# Substitutions in a minibinder against a DUF6204 family protein

The target, a DUF6204 family protein from Actinomycetes: MSDRTYRVIVRGVFADLDEARRADLLATADRHDILDAAFTDEGTLVYDRALRTFSFRCVVRQPGDGDERTAVGHACDRAAATLAGRGVGHGPLRGSATSLDDMKIRRPRR

The starting binder, 86 residues long: SAATARIDSEAGTIFELRAEPRGDDHVAILTSSRADGVKRMVYRGSDPRYRKATPLEILYAALDALDLSRKGLPVSIKSLTIEEVQ

Structure prediction before any mutation:
């Protein structure tokens, strides 16, 4: 059985940002724009200048019968580590996996 | 024929996403009022999943991939307006 590639989006809110952290996030905000979003092995942080919410997009490879929850857990761990490396506080992280093999327009239209 | 979405963000940035056929393929193009570049997503018509897709279906697939179809996401969305163009 081949490995499967999960694209995981981790979502959260910034928390406890002091002035130095806010300044750092604003100074680099253009590098974290949605236009530059990508699913990468190390993960790609995305946020805007409102400094309220963020997402983190990464690739997790697992055995083909692997559990989606495990992939989400790994992605959340990577997101937390990335934010911690910048000294950036955050609330609870939630993730969802998107399989590259699914053919889907899954969003309701209204 | 095409489908477009306009996303007005809380931070004042306006994003526009347009999905349209391009030969046998479908293309979704995201632009931002704050950035010079575009993000282009190609949905190959050789893939049976996309061959019969309408522009609106491709637009929703692109919005989902960008995580822009839900409020409170990495872009603080004020409004999302979707329009089909003939």
């Amino acid at each position: 059985m081949s490995d499967r590639t999960y694209r995981v989006i981790v979502r959260g809110v910034f928390a406890d940002l002091d002035e130095a952290r806010r300044a750092d996030l604003l100074a680099t905000a253009d590098r974290h724009d949605i236009l530059d979003a990508a699913f990468t092995d190390e993960g790609t942080l995305v946020y805007d200048r409102a400094l309220r919410t963020f997402s983190f997009r990464c690739v997790v490879r697992q055995p083909g019968d692997g559990d989606e929850r495990t992939a989400v857990g790994h992605a959340c761990d990577r997101a937390a580590a990335t934010l911690a490396g910048r000294g950036v506080g955050h609330g609870p992280l939630r993730g969802s996996a998107t399989s590259l093999d699914d053919m889907k327009i899954r969003r309701p239209r209204r | 024929s095409a489908a477009t979405a306009r996303i007005d963000s809380e931070a004042g940035t306006i994003f526009e996403l347009r999905a349209e056929p391009r030969g046998d393929d479908h293309v979704a193009i995201l632009t931002s009022s704050r950035a010079d570049g575009v993000k282009r997503m190609v949905y190959r018509g050789s893939d049976p999943r996309y061959r019969k897709a309408t522009p609106l279906e491709i637009l929703y697939a692109a919005l989902d991939a960008l995580d822009l179809s839900r409020k409170g996401l990495p872009v603080s969305i004020k409004s999302l307006t979707i329009e089909e163009v003939q």

The site spans target strands and nearby loops. Binder F15, L30, S32, K39, L66 and V75 gather around two hydrophobic loop residues, target I34 and L35. Binder P74 lies against the target's strands, and binder D67 forms a salt bridge with target R11.

All structures and binding effects here are computed, not measured. Each variant is compared with the parent sequence, the best design up to that point.

## 1. Y60Q

Binder Y60, in the helix, only grazes target P108. What happens when glutamine replaces it?

Result: The substitution is predicted to be damaging and is not kept. The variant cannot be placed reliably on the target, and so faint an original contact does not explain the loss.

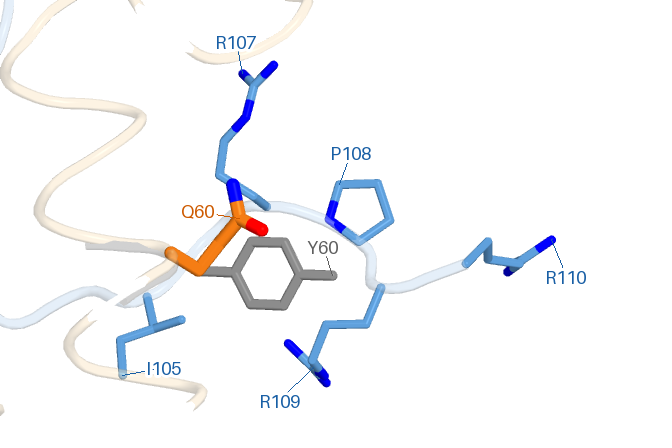
Y60Q overlaid on the parent's pose, with the old side chain gray, the new one orange, and target residues, including P108, blue. Only one of the repeated predictions is pictured each time, with dashes for its possible hydrogen bonds; a bond that most other predictions lack is treated as absent in the text.

## 2. K39Y

On strand 4, binder K39 rests against target L35 and hydrogen-bonds to the backbone of target A37. How does tyrosine fare here?

Result: Tyrosine is predicted to be damaging, so K39 stays. Its contacts are uncertain, but a rigid ring may be unable to reproduce both of lysine's interactions.

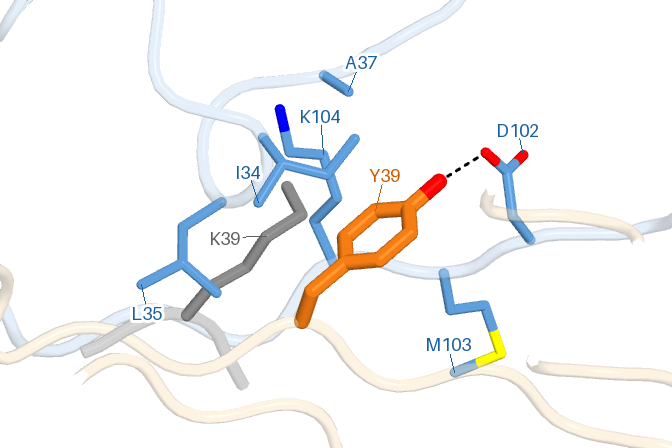
K39Y with target residues including I34, L35 and A37.

## 3. E57V

Binder E57 sits in the helix, against target I105. What does valine do in its place?

Result: The prediction is a damaging change, and the parent sequence stands. No dependable complex emerges to show why, though valine is shorter and generally less suited to helices.

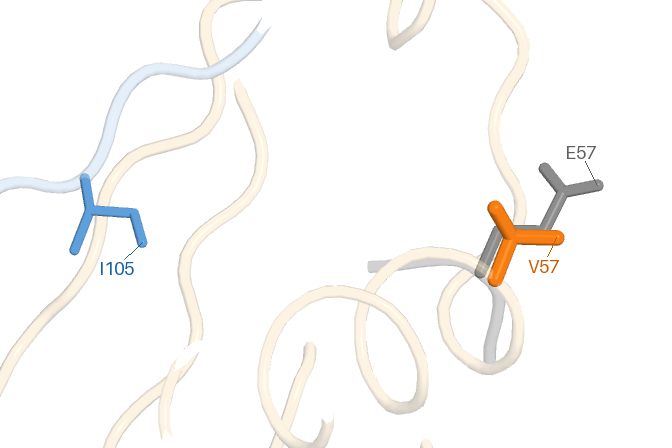
E57V with target I105.

## 4. R49F

The binder's R49, in a loop, touches target M103. What follows if it becomes phenylalanine?

Result: R49F is predicted to be damaging and is set aside. The new geometry is unresolved. Arginine's charge or flexibility may matter even beside a hydrophobic partner.

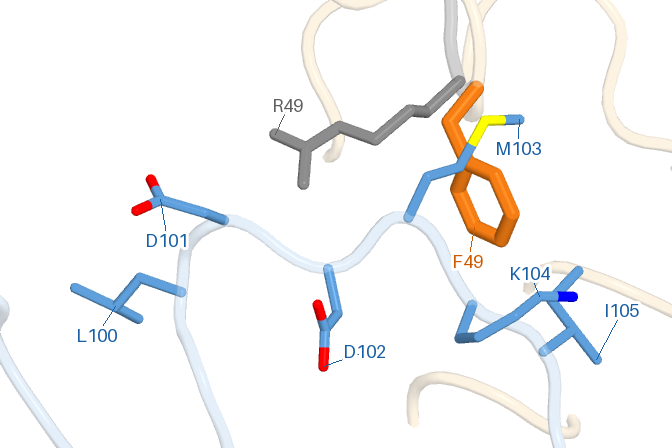
R49F overlaid on the parent's pose, with target L100 through I105.

## 5. E57W

Return to binder E57 and its helix contact with target I105. How does tryptophan compare?

Result: It is predicted to be damaging, so E57 remains. There are no trustworthy contacts to inspect, but losses with both a small and a large hydrophobic residue suggest a preference for polarity.

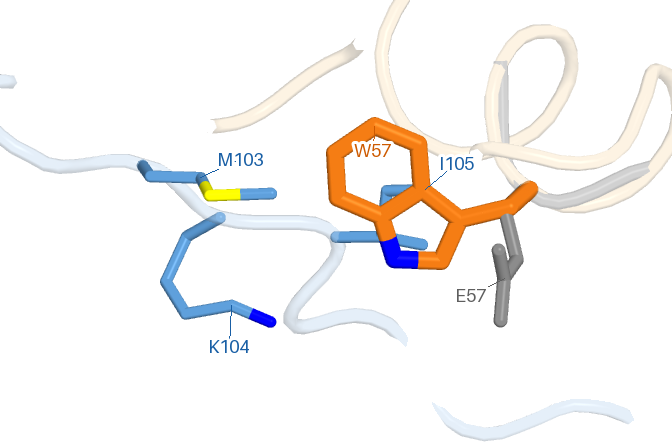
E57W overlaid on the parent's pose, with target M103, K104 and I105.

## 6. L30Y

Binder L30, on strand 3, nestles against target I34 and L35. What is the effect of tyrosine?

Result: This variant is predicted to be severely damaging and is dropped. Its placement is uncertain. A plausible reason is that the larger ring and its hydroxyl fit poorly against two aliphatic side chains.

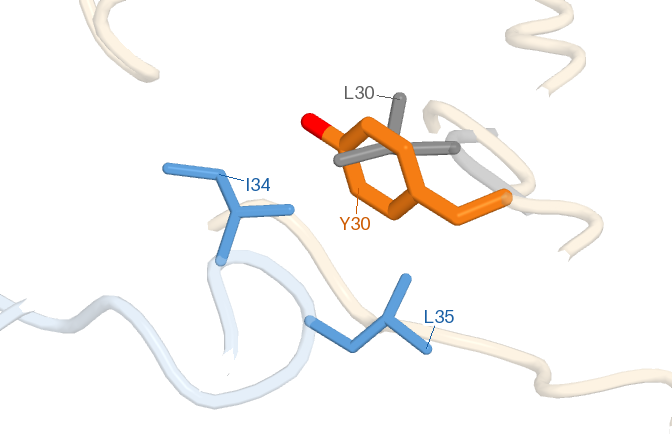
L30Y with target I34 and L35.

## 7. L30Q

Suppose binder L30, facing the same target pair, becomes glutamine, which is polar and similar in size. What then?

Result: Glutamine is also predicted to be severely damaging, and leucine stays. No reliable binding arrangement appears. An amide against target I34 and L35 would probably give up water without finding hydrogen-bond partners.

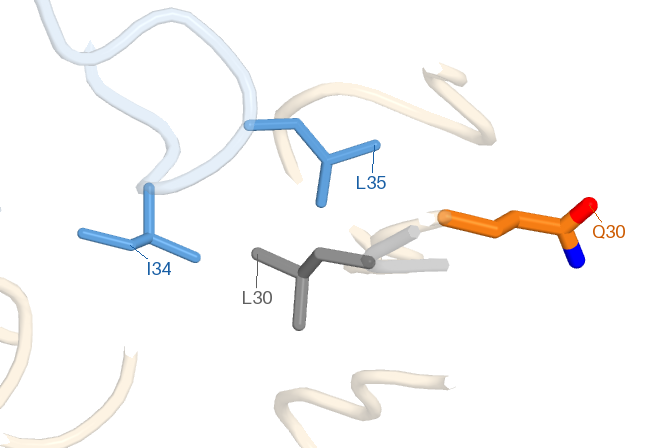
L30Q overlaid on the parent's pose, with target I34 and L35.

## 8. R49A

What happens when the binder's R49, the loop residue touching target M103, is shortened to alanine?

Result: Shortening it is predicted to be damaging, leaving the parent sequence unchanged. The complex is too uncertain to interpret, but alanine and phenylalanine both lack arginine's charge and flexible reach, which may be the common cause.

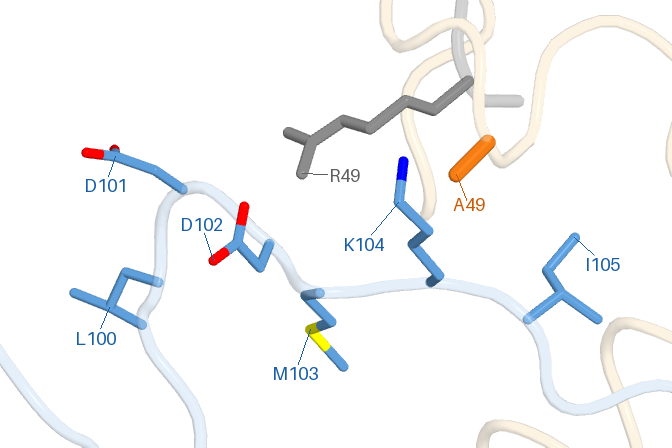
R49A with target L100 through I105.

## 9. P74V

From a loop, binder P74 contacts target V46, F54 and S55. How does valine perform there?

Result: Valine is predicted to be damaging and is not adopted. Where it would sit is unclear. Proline restricts the backbone, so it may hold this loop in a shape that suits the target's strands.

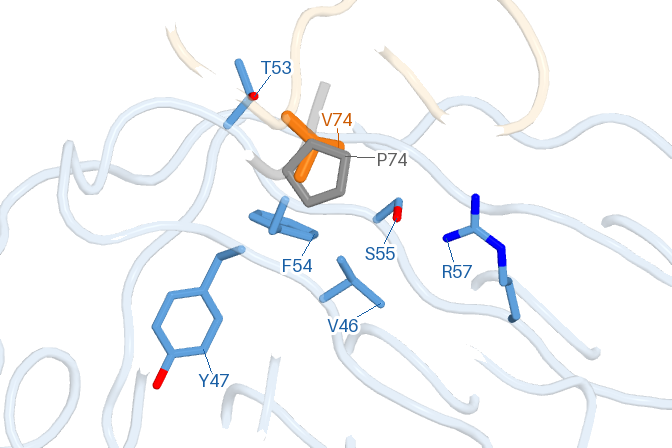
P74V with target residues including V46, F54 and S55.

## 10. L30M

Methionine is hydrophobic and unbranched. What does it do in place of binder L30, against target I34 and L35?

Result: It is predicted to be damaging, though less so than tyrosine or glutamine, and L30 is retained. Its contacts cannot be assigned with confidence, but the series suggests that both hydrophobicity and leucine's branched shape matter.

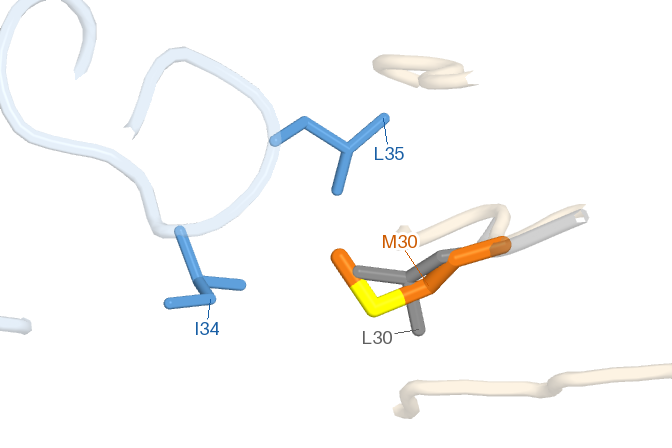
L30M overlaid on the parent's pose, with target I34 and L35.

## 11. L73G

Binder L73, in a loop, makes only glancing contact with target R11 and T53. What happens with glycine?

Result: L73G is predicted to be strongly advantageous, and this variant becomes the parent sequence. The G73 backbone hydrogen-bonds to target T53. Binder P74 gains a backbone-to-backbone hydrogen bond with target D48, and binder R34 a salt bridge with target D30. Meanwhile, binder R49 and E57 lose their packing against target M103 and I105, respectively. Glycine's small size and backbone freedom probably let the loop settle more closely against the target.

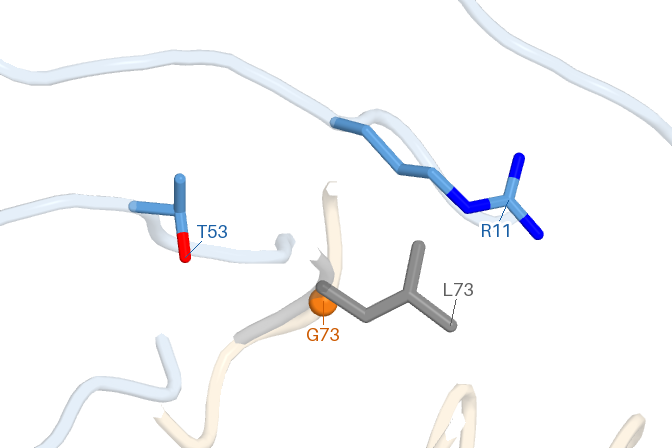
L73G with target R11 and T53.

## 12. S69D

Binder S69 is a loop residue with no persistent target contact. What does aspartate do here?

Result: Aspartate is predicted to be advantageous and joins G73 in the parent sequence. It forms a salt bridge with target R109, while the one between binder E10 and target R52 disappears. The gain may come from placing negative charge near the target's arginine-rich tail.

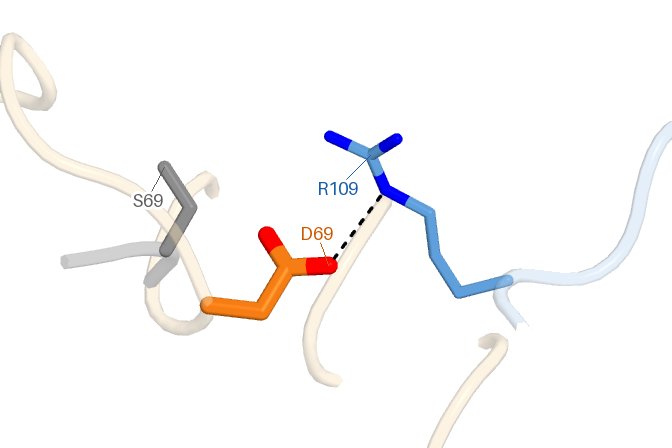
S69D with target R109, the previous binder overlaid on the new pose.

## 13. F15Y

On strand 2, binder F15 leans against target I34. What is the effect of tyrosine, which adds a hydroxyl?

Result: The prediction is an advantageous change, and Y15 is carried forward with G73 and D69. It keeps the contact with target I34, and both touches and hydrogen-bonds to target D33. The ring likely preserves the packing while the hydroxyl reaches a polar partner at the edge of the hydrophobic patch.

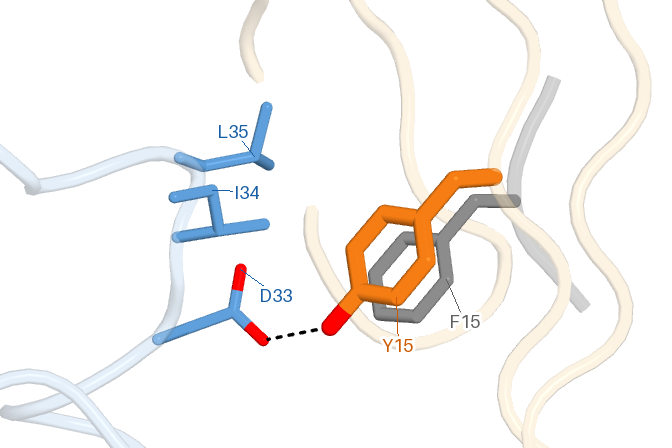
F15Y with target D33, I34 and L35.

## 14. A65E

Binder A65, in the helix, hydrogen-bonds through its backbone to target R57. How does glutamate fare?

Result: Glutamate is predicted to be tolerated, with about the same standing as the parent sequence, and is not kept. The hydrogen bond persists, presumably because it does not depend on the side chain.

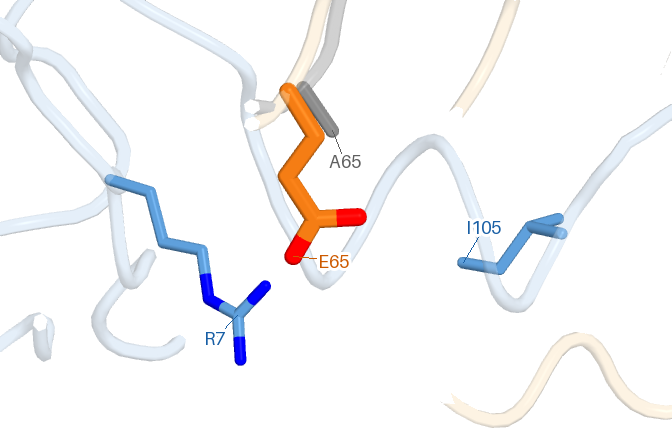
A65E with target R7 and I105.

## 15. D64E

Also in the helix, binder D64 has no lasting partner on the target. What follows from lengthening it to glutamate?

Result: D64E is predicted to be tolerated but essentially neutral, so D64 stays. E64 likewise finds no regular partner. Binder S76 gains a hydrogen bond to target D48, without evident benefit.

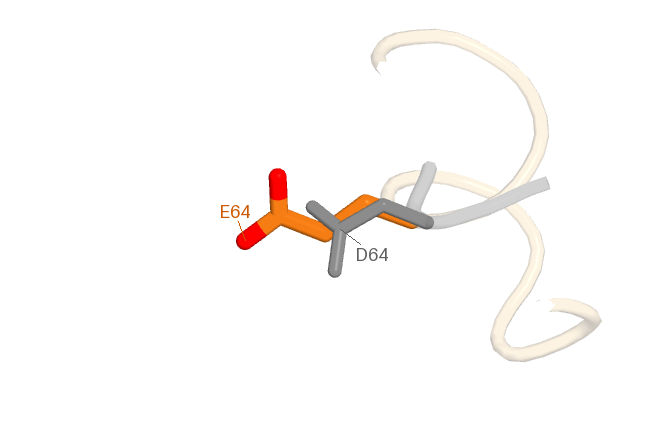
D64E, with no target residue near enough to draw.

## 16. K39T

Binder K39 still reaches from strand 4 to target L35 and the backbone of target A37. What happens with threonine?

Result: The substitution is predicted to be damaging and is discarded. T39 still touches target L35, but hydrogen-bonds to that residue's backbone instead of A37's. Threonine is probably too short to reach A37, and the nearer bond does not appear to compensate.

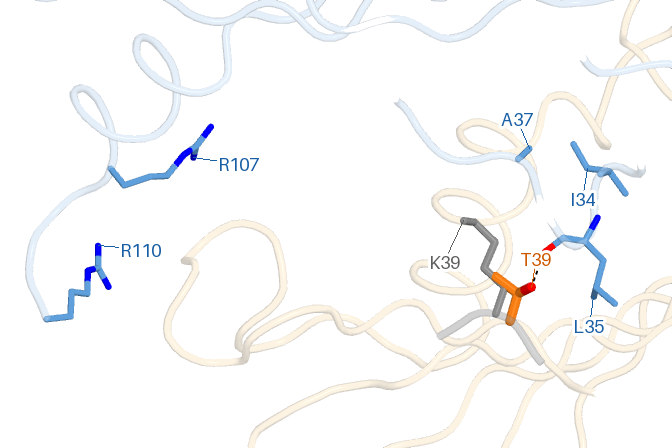
K39T with target residues including I34, L35 and A37.

## 17. R34D

Binder R34, in a loop, forms a salt bridge with target D30 and lies near the like-charged target R49. What does reversing its charge with aspartate do?

Result: The reversal is predicted to be severely damaging, so R34 remains. D34 holds no stable target contact, and the binder shifts. Binder Y15 and M41 gain packing against target L35, and binder S76 a hydrogen bond to target D48. However, binder Y15 and P74 lose their packing against target D33 and F54, respectively, and binder K39 loses its bond to target A37. Attraction to target D30 seems to outweigh repulsion from target R49, and may help orient the binder.

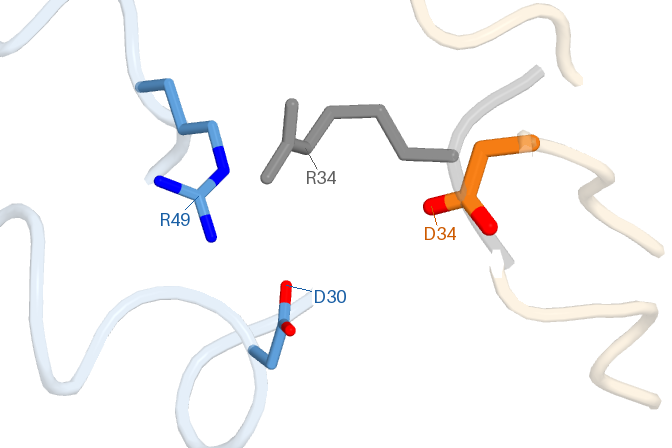
R34D with target D30 and R49.

## 18. K39E

What if binder K39, which lies along target L35 and bonds to the backbone of target A37, becomes glutamate?

Result: Glutamate is predicted to be damaging, and the parent sequence stands. E39 keeps neither contact, and binder P74 loses its packing against target F54. Binder E10 regains its salt bridge with target R52, and binder S76 adds a hydrogen bond to target D48. Taken with tyrosine and threonine, this suggests that position 39 needs a long, flexible hydrogen-bond donor.

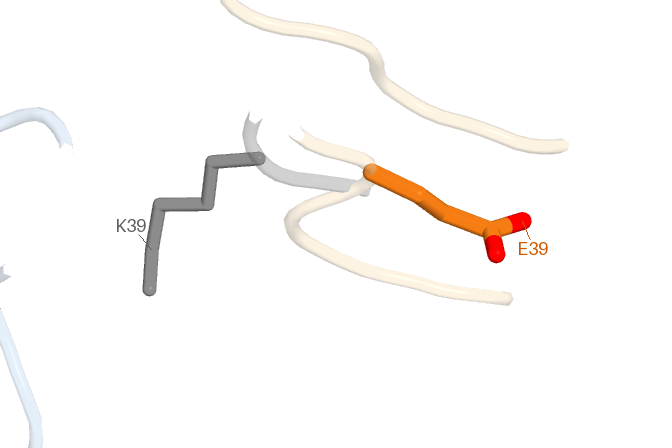
K39E, the previous binder overlaid on the new pose, with no target residue near enough to draw.

## The best design

The best design comes from variant 13 and carries F15Y, S69D and L73G. It is predicted to bind far better than the starting binder, and its interface is modelled with confidence.

Its sequence: SAATARIDSEAGTIYELRAEPRGDDHVAILTSSRADGVKRMVYRGSDPRYRKATPLEILYAALDALDLDRKGGPVSIKSLTIEEVQ

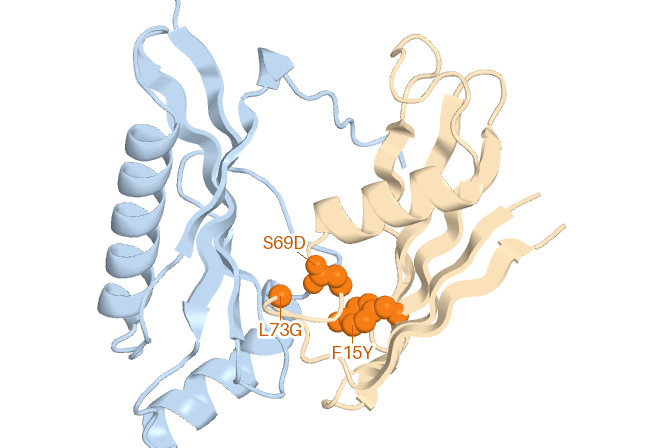
The whole final complex, with the target pale blue, the binder pale orange, and side chains that differ from the start as orange spheres.

## What this target wants from a binder

Around target I34 and L35, the predictions favor closely fitted packing. On the binder, that means leucine at 30, tyrosine at 15 to also engage target D33, and lysine at 39 to reach the backbone of target A37. Binder S32, L66 and V75 complete this patch but are untested.

Along the target's strands, they favor glycine at binder position 73 and proline at 74, whose backbones hydrogen-bond to target T53 and D48.

Among charged residues, they favor binder R34 opposite target D30, and arginine over alanine or phenylalanine at binder position 49. Aspartate is favored at binder position 69, although its salt bridge with target R109 is not a steady feature of the final model. Binder positions 64 and 65 accept glutamate without gain.

The predictions weigh most heavily against tyrosine or glutamine at binder position 30 and aspartate at 34. They also disfavor methionine at 30, any tested replacement of K39 and, in the starting binder, valine at 74, valine or tryptophan at 57, and glutamine at 60.